# Fitting an antibody to a Segatella DUF3244 protein

How can antibody loops grip a surface where oily and aromatic strand residues lie beside polar loops? Each side chain must fit its neighbours, and polar groups that give up water need new partners. Here the target is a DUF3244 domain-containing protein from Segatella, possibly just one domain, and the binder is an antibody Fv.

Target: MRMPSITRVSADYENGLITVDVKGYTGGVQVFVSDPQGNVVGYTISSVTNNGIVTLNLGSLSEGDYTLNIVLDSATYYGQFDA

Starting design: VH: EVQLVQSGPELKKPGASVKVSCKASGYTFTKSYLNWVRQAPGQGLEWMGWIQVFVDEPTYADDFKGRFVFSLDTSVSTAYLQISSLKAEDTAVYYCERGFTTGNWGQGTLVTVSS VL: DIQVTQSPSSLSASVGDRVTITCITSTDVDDLVNWYQQKPGKVPKLLISGASNLKPGVPSRFSGSGSGTDFTLTISSLQPEDVATYYCLQLRYFPFTFGQGTKVEIK

In silico complex, binder last:
Amino acid sequence: MRMPSITRVSADYENGLITVDVKGYTGGVQVFVSDPQGNVVGYTISSVTNNGIVTLNLGSLSEGDYTLNIVLDSATYYGQFDA
Amino acid sequence: EVQLVQSGPELKKPGASVKVSCKASGYTFTKSYLNWVRQAPGQGLEWMGWIQVFVDEPTYADDFKGRFVFSLDTSVSTAYLQISSLKAEDTAVYYCERGFTTGNWGQGTLVTVSS
Amino acid sequence: DIQVTQSPSSLSASVGDRVTITCITSTDVDDLVNWYQQKPGKVPKLLISGASNLKPGVPSRFSGSGSGTDFTLTISSLQPEDVATYYCLQLRYFPFTFGQGTKVEIK
């Protein structure tokens, strides 16, 4: 019996740009960012086949702690970053 | 001040439909997502799903795929939960909740289904 | 679905006692666990997000810890107003799942 592929998600924030690297997954990928008050300040919807890179350009952000949300078909990934 | 104001209690017979509203104020409704949470009498909390308002896209927990529909009217900053073909076991308080980190809950809507 | 098991299901303690409620998930959910308090007849209140982040306005006697599969909510000195049912919620995998709740009472 073959072991299933393991989905791996990593993300980076630099100079207003979110880069999400999705490995071992085929399907929809939603990425959105919430500001400290809970407002969604940017989002993108994409899809990947096996592997893919999804980018979200947030531009200039006010100072604060932001929450990055990455939504796949069966799981979510959360991360925080400072702007 | 952020508020989620839900519609009033409903008394229904089995087989009927109900539509619960959750009106938002104090933030930009279209830049948000909302959870729907059920609590049957004397029971715990149960996540029904969420609707990502910013893209008008619902996600349902498996037990709520079918008779339960999340929808929006962004012109009045309102989210809806519609339940069709009501059953006695749908008797519960239904809550809307903004996101998972803000702590903003609606006051709950009691739906009672009895013959 | 991810199973979330709280322990104990209920407890009774004296004012001033340290109270510990645990939440065990059937798989690794990182630190994606929230804790909620629901007083009788009231709506749930978010106490802690992300396993350990105490929300503004929540008394400092409340704290949360854990990651992976084992999570703890602690009330360092139980007060009469802490009588409630407490729930944990895992937010890593769909569907998001609540624990069954822990009812806390005063002796």

Nothing was assayed: all structures and binding effects are model predictions. H: and L: mark the binder's heavy and light chains, each numbered sequentially, and unprefixed residues are the target's. Each step modifies the running best and is compared with it.

## Step 1: L:Y93F

L:Tyr93, in CDR-L3, rests against Ala75. Is this swap predicted to be beneficial, detrimental or neutral?

Result: Strongly detrimental. The model cannot place the binder reliably. Only a hydroxyl is removed, and the Ala75 contact does not explain its apparent importance.

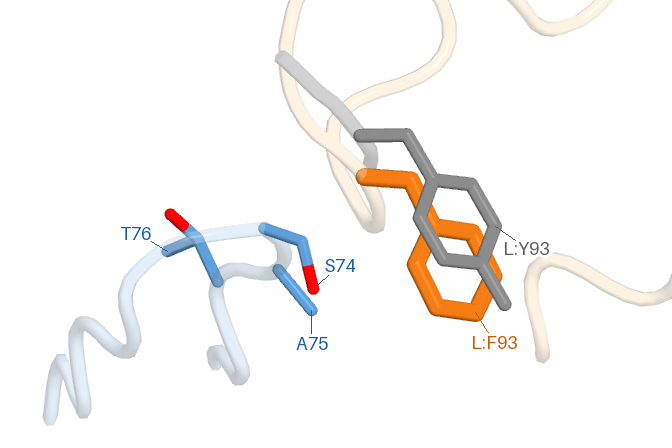
L:Y93F near Ser74, Ala75 and Thr76, with the old side chain gray, the new orange and the target blue. Dashes in these pictures mark polar contacts in a single prediction; some don't hold up in repeat predictions, and the text doesn't count them.

## Step 2: H:Y27F and H:F54V

H:Tyr27 (CDR-H1) grazes Asn39, while H:Phe54 (CDR-H2) nestles against Phe32, Val40 and Tyr43. What's the predicted verdict?

Result: Unfavourable, with much weaker binding. No dependable pose emerges. Valine may be too small for this hydrophobic patch, though neither swap is tested alone.

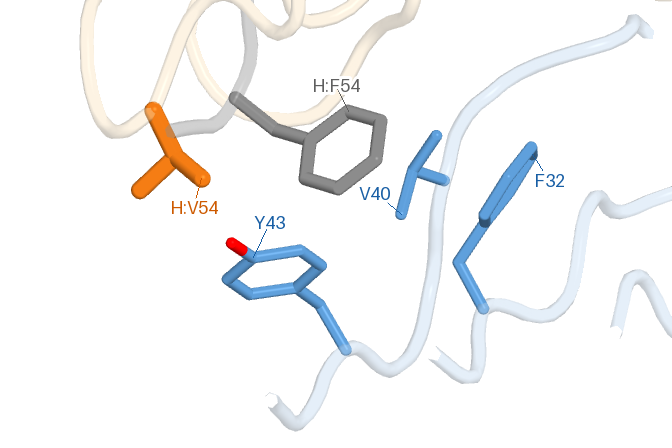
H:F54V beside Phe32, Val40 and Tyr43.

## Step 3: H:Y33F

H:Tyr33, in CDR-H1, leans on Phe32. What does the swap do to the modelled strength of the complex?

Result: Weakens it greatly. Placement becomes uncertain although the ring remains, suggesting a role for the hydroxyl that the contacts do not reveal.

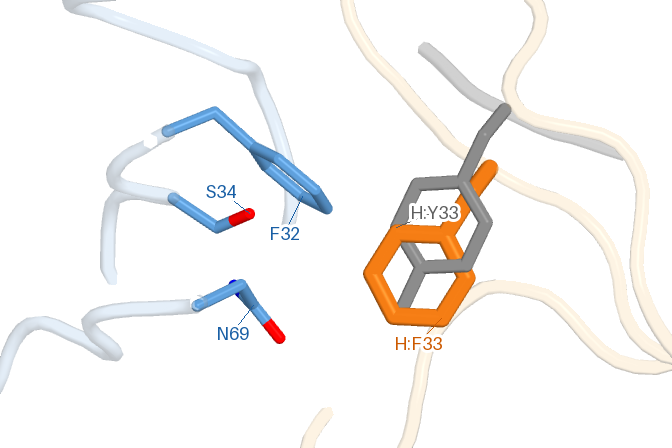
H:Y33F near Phe32, Ser34 and Asn69.

## Step 4: H:Y33S and H:E57D

H:Tyr33 meets Phe32, and H:Glu57 (CDR-H2) hydrogen-bonds to Gln30. Is predicted binding enhanced?

Result: No, sharply diminished. The pose is unreliable. Serine offers a hydroxyl but no ring, and aspartate has less reach than glutamate; either could contribute.

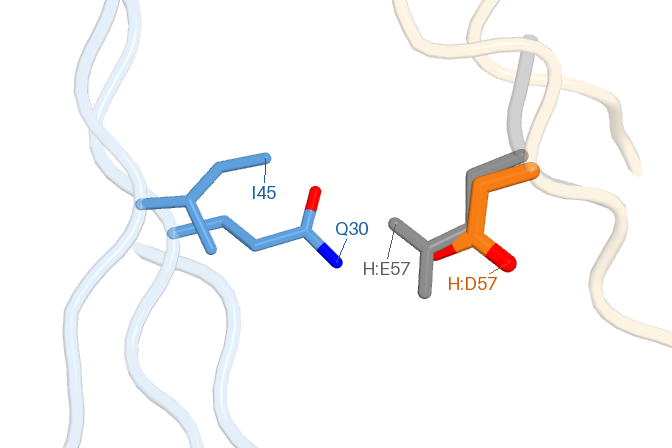
H:E57D near Gln30 and Ile45, overlaid on the earlier design's pose.

## Step 5: H:Y27N and L:L32I

H:Tyr27 brushes Asn39, and L:Leu32 (CDR-L1) lies against Tyr78. Which prediction fits: beneficial, detrimental or neutral?

Result: Highly detrimental. No trustworthy arrangement appears. Losing the aromatic ring may unsettle CDR-H1, or isoleucine's earlier branching may suit Tyr78 poorly.

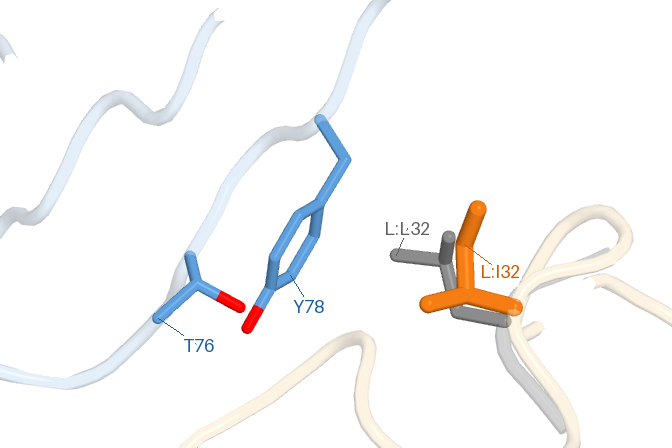
L:L32I near Thr76 and Tyr78, superimposed on the earlier design's pose.

## Step 6: L:L91R

L:Leu91, in CDR-L3, hydrogen-bonds to Thr76 through its backbone. What verdict does the model give?

Result: Favourable: predicted binding improves, and this becomes the running best. L:Arg91 keeps the bond, and H:Lys31 gains contact with Asn39. A backbone bond can survive a new side chain, but why arginine helps is unclear.

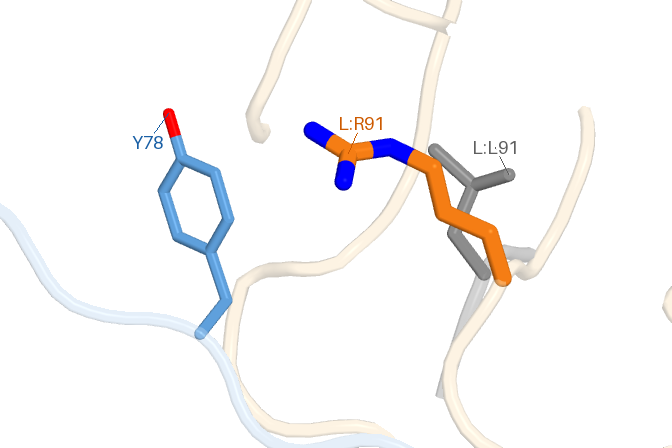
L:L91R beside Tyr78.

## Step 7: H:T102L

H:Thr102, in CDR-H3, only skims Gln37 and Gly38. How does the complex's predicted strength respond?

Result: It rises, and the swap is kept. H:Leu102 settles against Gly38, although H:Arg98 loses its hydrogen bond to Asn39. Glycine leaves the backbone exposed, and the larger leucine probably covers it better.

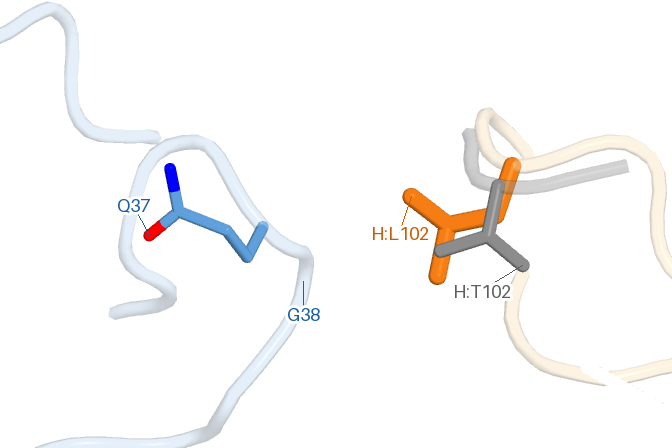
H:T102L beside Gln37 and Gly38.

## Step 8: H:E57L and L:F94L

H:Glu57 now has no stable target contact. L:Phe94 (CDR-L3) touches Val71, Ser74, Ala75 and Thr76, and shares a backbone hydrogen bond with Ser74. Does the pair enhance modelled binding?

Result: No, it is diminished. H:Leu57 grazes Gln30 and Ile45, while L:Leu94 keeps only its bond and packing with Ser74. Losing the ring's broad coverage is a plausible cause.

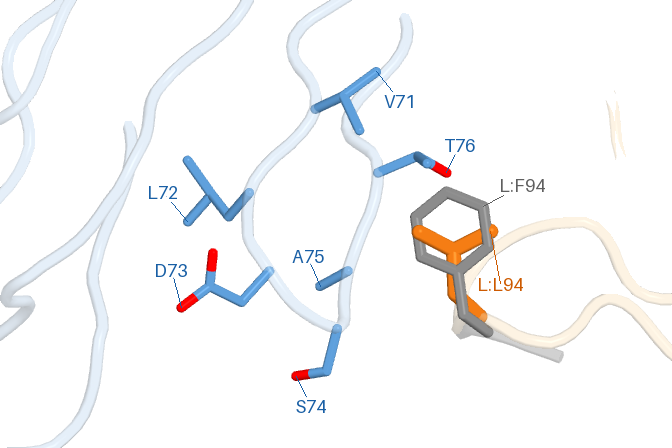
L:F94L beside the stretch from Val71 to Thr76.

## Step 9: H:W50F and H:Q52W

In CDR-H2, H:Trp50 contacts Val71 and H:Gln52 hydrogen-bonds to Gln30. Is the expected effect beneficial, detrimental or neutral?

Result: Severely detrimental. The model finds no convincing pose. Shrinking one ring may leave a gap, while replacing a polar partner with tryptophan may crowd Gln30; their effects cannot be separated.

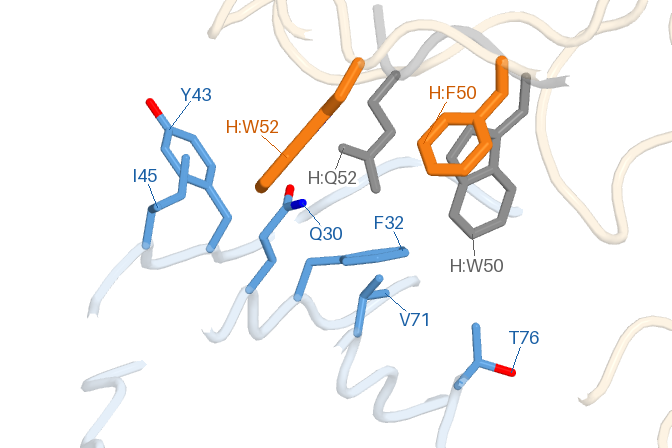
H:W50F and H:Q52W near Gln30, Phe32, Tyr43 and Val71.

## Step 10: H:E57L

H:Glu57, still without a steady partner, now changes alone. What's the computed verdict?

Result: Neutral. Predicted binding is about unchanged, and the running best stands. H:Leu57 merely brushes Gln30, so this position seems peripheral here.

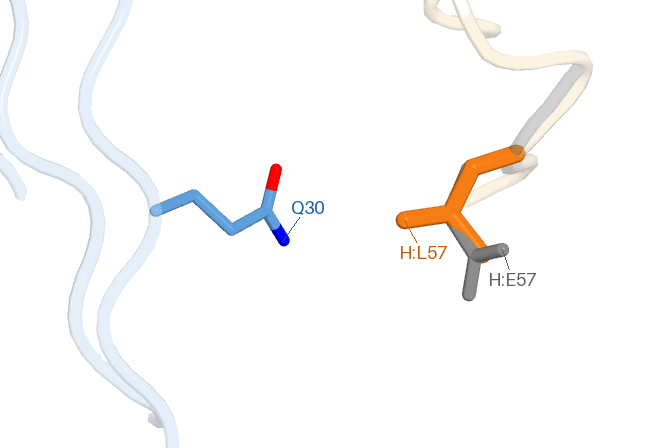
H:E57L beside Gln30.

## Step 11: L:F94L

L:Phe94, spanning Val71 and Ser74 through Thr76, also changes alone. What happens to predicted strength?

Result: It falls steeply. L:Leu94 retains only the backbone bond to Ser74. This isolates the cost of the swap and suggests that leucine cannot match the flat ring's packing. Why step 8 is milder remains unexplained.

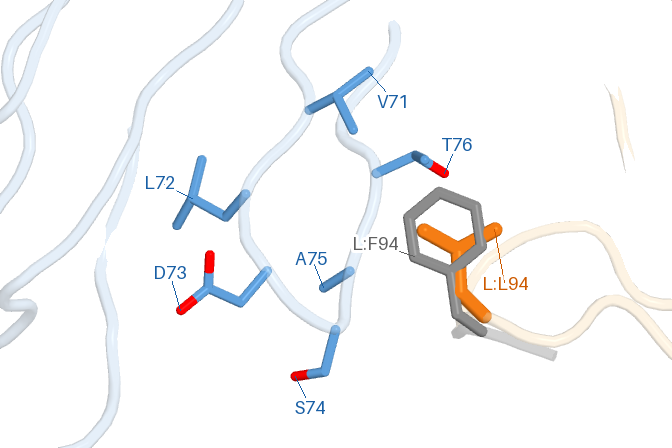
L:F94L near Val71, Ser74, Ala75 and Thr76.

## Step 12: H:T28I and H:P58A

H:Thr28 (CDR-H1) lightly touches Asn39, and H:Pro58 (CDR-H2) makes no lasting target contact. Is binding expected to be enhanced?

Result: Yes, enhanced, and both swaps carry forward. H:Ile28 still only grazes Asn39, and H:Ala58 gains no contact. Altered loop shape might be responsible, but the contacts offer no explanation, and neither swap can claim the credit.

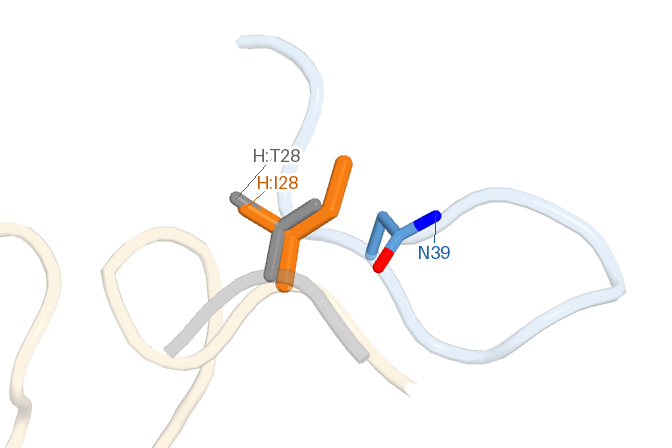
H:T28I beside Asn39.

## Step 13: H:I28L and H:K31I

H:Ile28 skims Asn39. H:Lys31, also in CDR-H1, lies along Asn39 and Val40, sharing a backbone hydrogen bond with Val40. Beneficial, detrimental or neutral in the model?

Result: Very detrimental. The pose becomes doubtful. Branched isoleucine may fit badly where flexible lysine lies, though H:I28L could contribute.

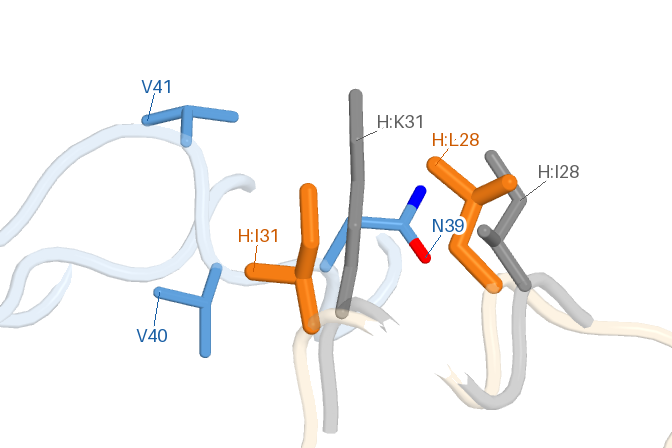
H:I28L and H:K31I near Asn39, Val40 and Val41, overlaid on the earlier design's pose.

## Step 14: L:R92T

L:Arg92, in CDR-L3, hydrogen-bonds to Thr76 through both backbone and side chain, and rests on Tyr77. What's the verdict on predicted binding?

Result: Unfavourable, and much weaker. L:Thr92 keeps only the backbone-to-backbone bond with Thr76, and a new contact between L:Arg91 and Tyr78 does not compensate. Threonine probably lacks the reach to bond and pack as arginine does.

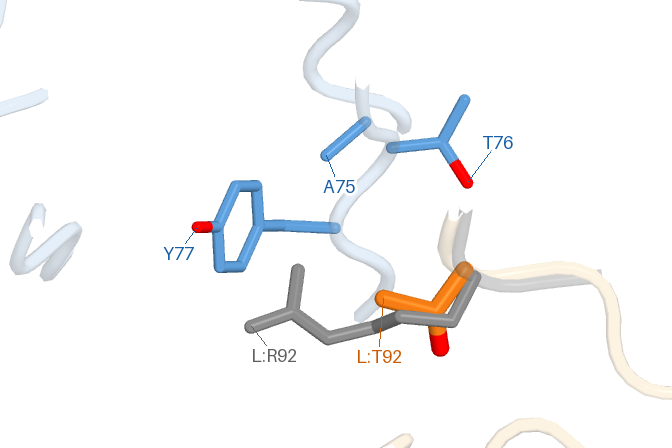
L:R92T beside Ala75, Thr76 and Tyr77.

## Step 15: H:T101K

H:Thr101, in CDR-H3, just reaches Tyr78. What does lysine do to the computed strength of the complex?

Result: Weakens it. Yet H:Lys101 hydrogen-bonds to Thr67 and Tyr78 and lies against the latter. Perhaps stripping water from its charge costs more than these contacts return.

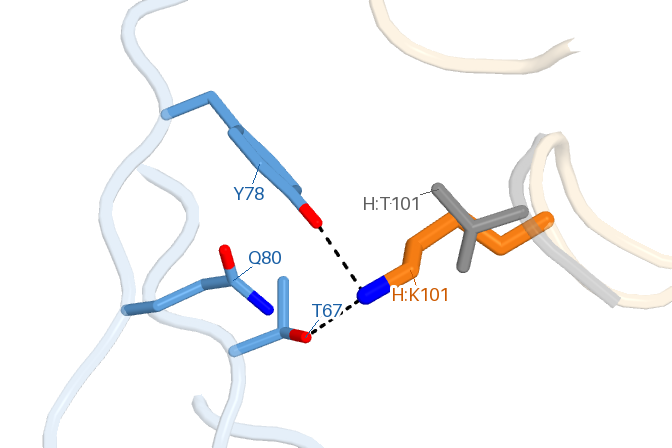
H:T101K near Thr67, Tyr78 and Gln80.

## Step 16: H:S32D and H:F54Y

H:Ser32 (CDR-H1) brushes Val40, and H:Phe54 sits among Phe32, Val40 and Tyr43. Do these swaps enhance predicted binding?

Result: No, it is greatly diminished. The binder has no reliable placement. Both swaps add polarity near hydrophobic residues, so either could be at fault.

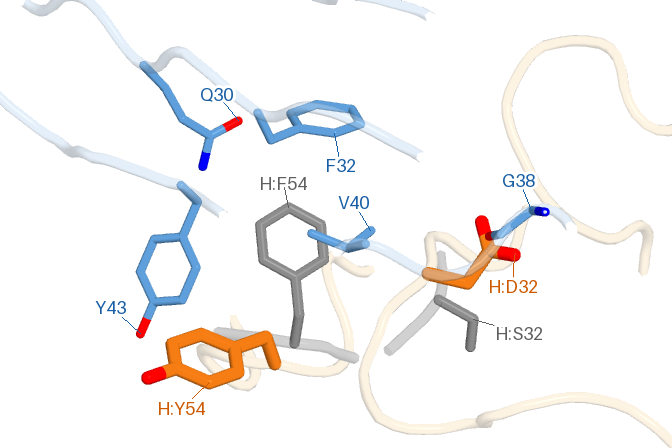
H:S32D and H:F54Y near Phe32, Val40 and Tyr43, superimposed on the earlier design's pose.

## Step 17: H:K31N

H:Lys31 contacts Asn39 and Val40, with a backbone bond to the latter. Is the prediction beneficial, detrimental or neutral?

Result: Strongly detrimental. H:Asn31 keeps those contacts, while H:Glu57 regains its Gln30 bond and L:Phe94 loses Ala75. These shifts hardly explain the drop. Lysine's length or charge may matter, which would also fit step 13.

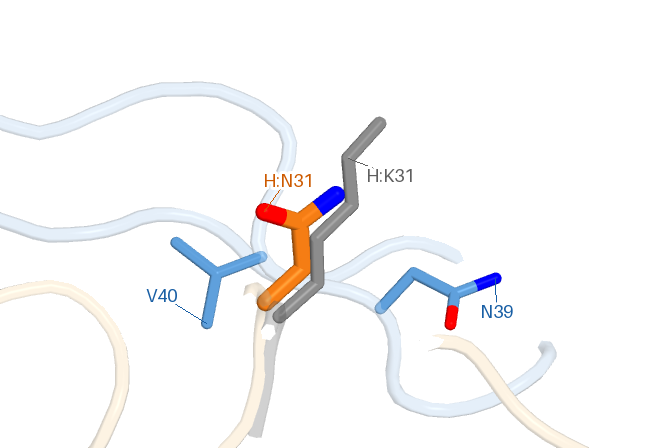
H:K31N beside Asn39 and Val40.

## The final design

The overall best comes from step 12 and carries L:L91R, H:T102L, H:T28I and H:P58A. Its predicted binding is far better than the start's, and its interface is modelled with confidence.

Final sequence: VH: EVQLVQSGPELKKPGASVKVSCKASGYIFTKSYLNWVRQAPGQGLEWMGWIQVFVDEATYADDFKGRFVFSLDTSVSTAYLQISSLKAEDTAVYYCERGFTLGNWGQGTLVTVSS VL: DIQVTQSPSSLSASVGDRVTITCITSTDVDDLVNWYQQKPGKVPKLLISGASNLKPGVPSRFSGSGSGTDFTLTISSLQPEDVATYYCLQRRYFPFTFGQGTKVEIK

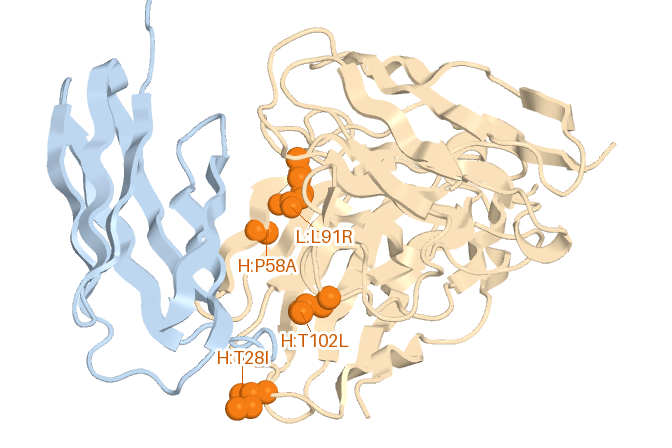
The final complex, with the target pale blue, the binder pale orange and changed side chains as orange spheres.

## What this target wants

The predictions favour aromatic cover for the strands: H:Tyr33 on Phe32, H:Phe54 on Phe32, Val40 and Tyr43, and H:Trp50 on Val71. H:Val55 meets Tyr43, L:Leu32 meets Tyr78, and polar H:Gln52 bonds to Gln30. Of these, only H:Tyr33 is changed alone, so its support is firmest.

Along Ser74 to Tyr77, the model favours CDR-L3 backbone hydrogen bonds backed by large side chains: L:Arg91, L:Arg92, L:Tyr93 and L:Phe94, with L:Phe96 against Thr76. From Gln37 to Val40, it favours long H:Lys31 and hydrophobic H:Leu102, with H:Arg98 bonding to the Gln37 backbone.

The predictions argue against removing the hydroxyl from H:Tyr33 or L:Tyr93, shortening H:Lys31, L:Arg92 or L:Phe94, and placing lysine at H:101. The gains come where the original side chains touch the target little, but extra contacts alone do not guarantee better predicted binding.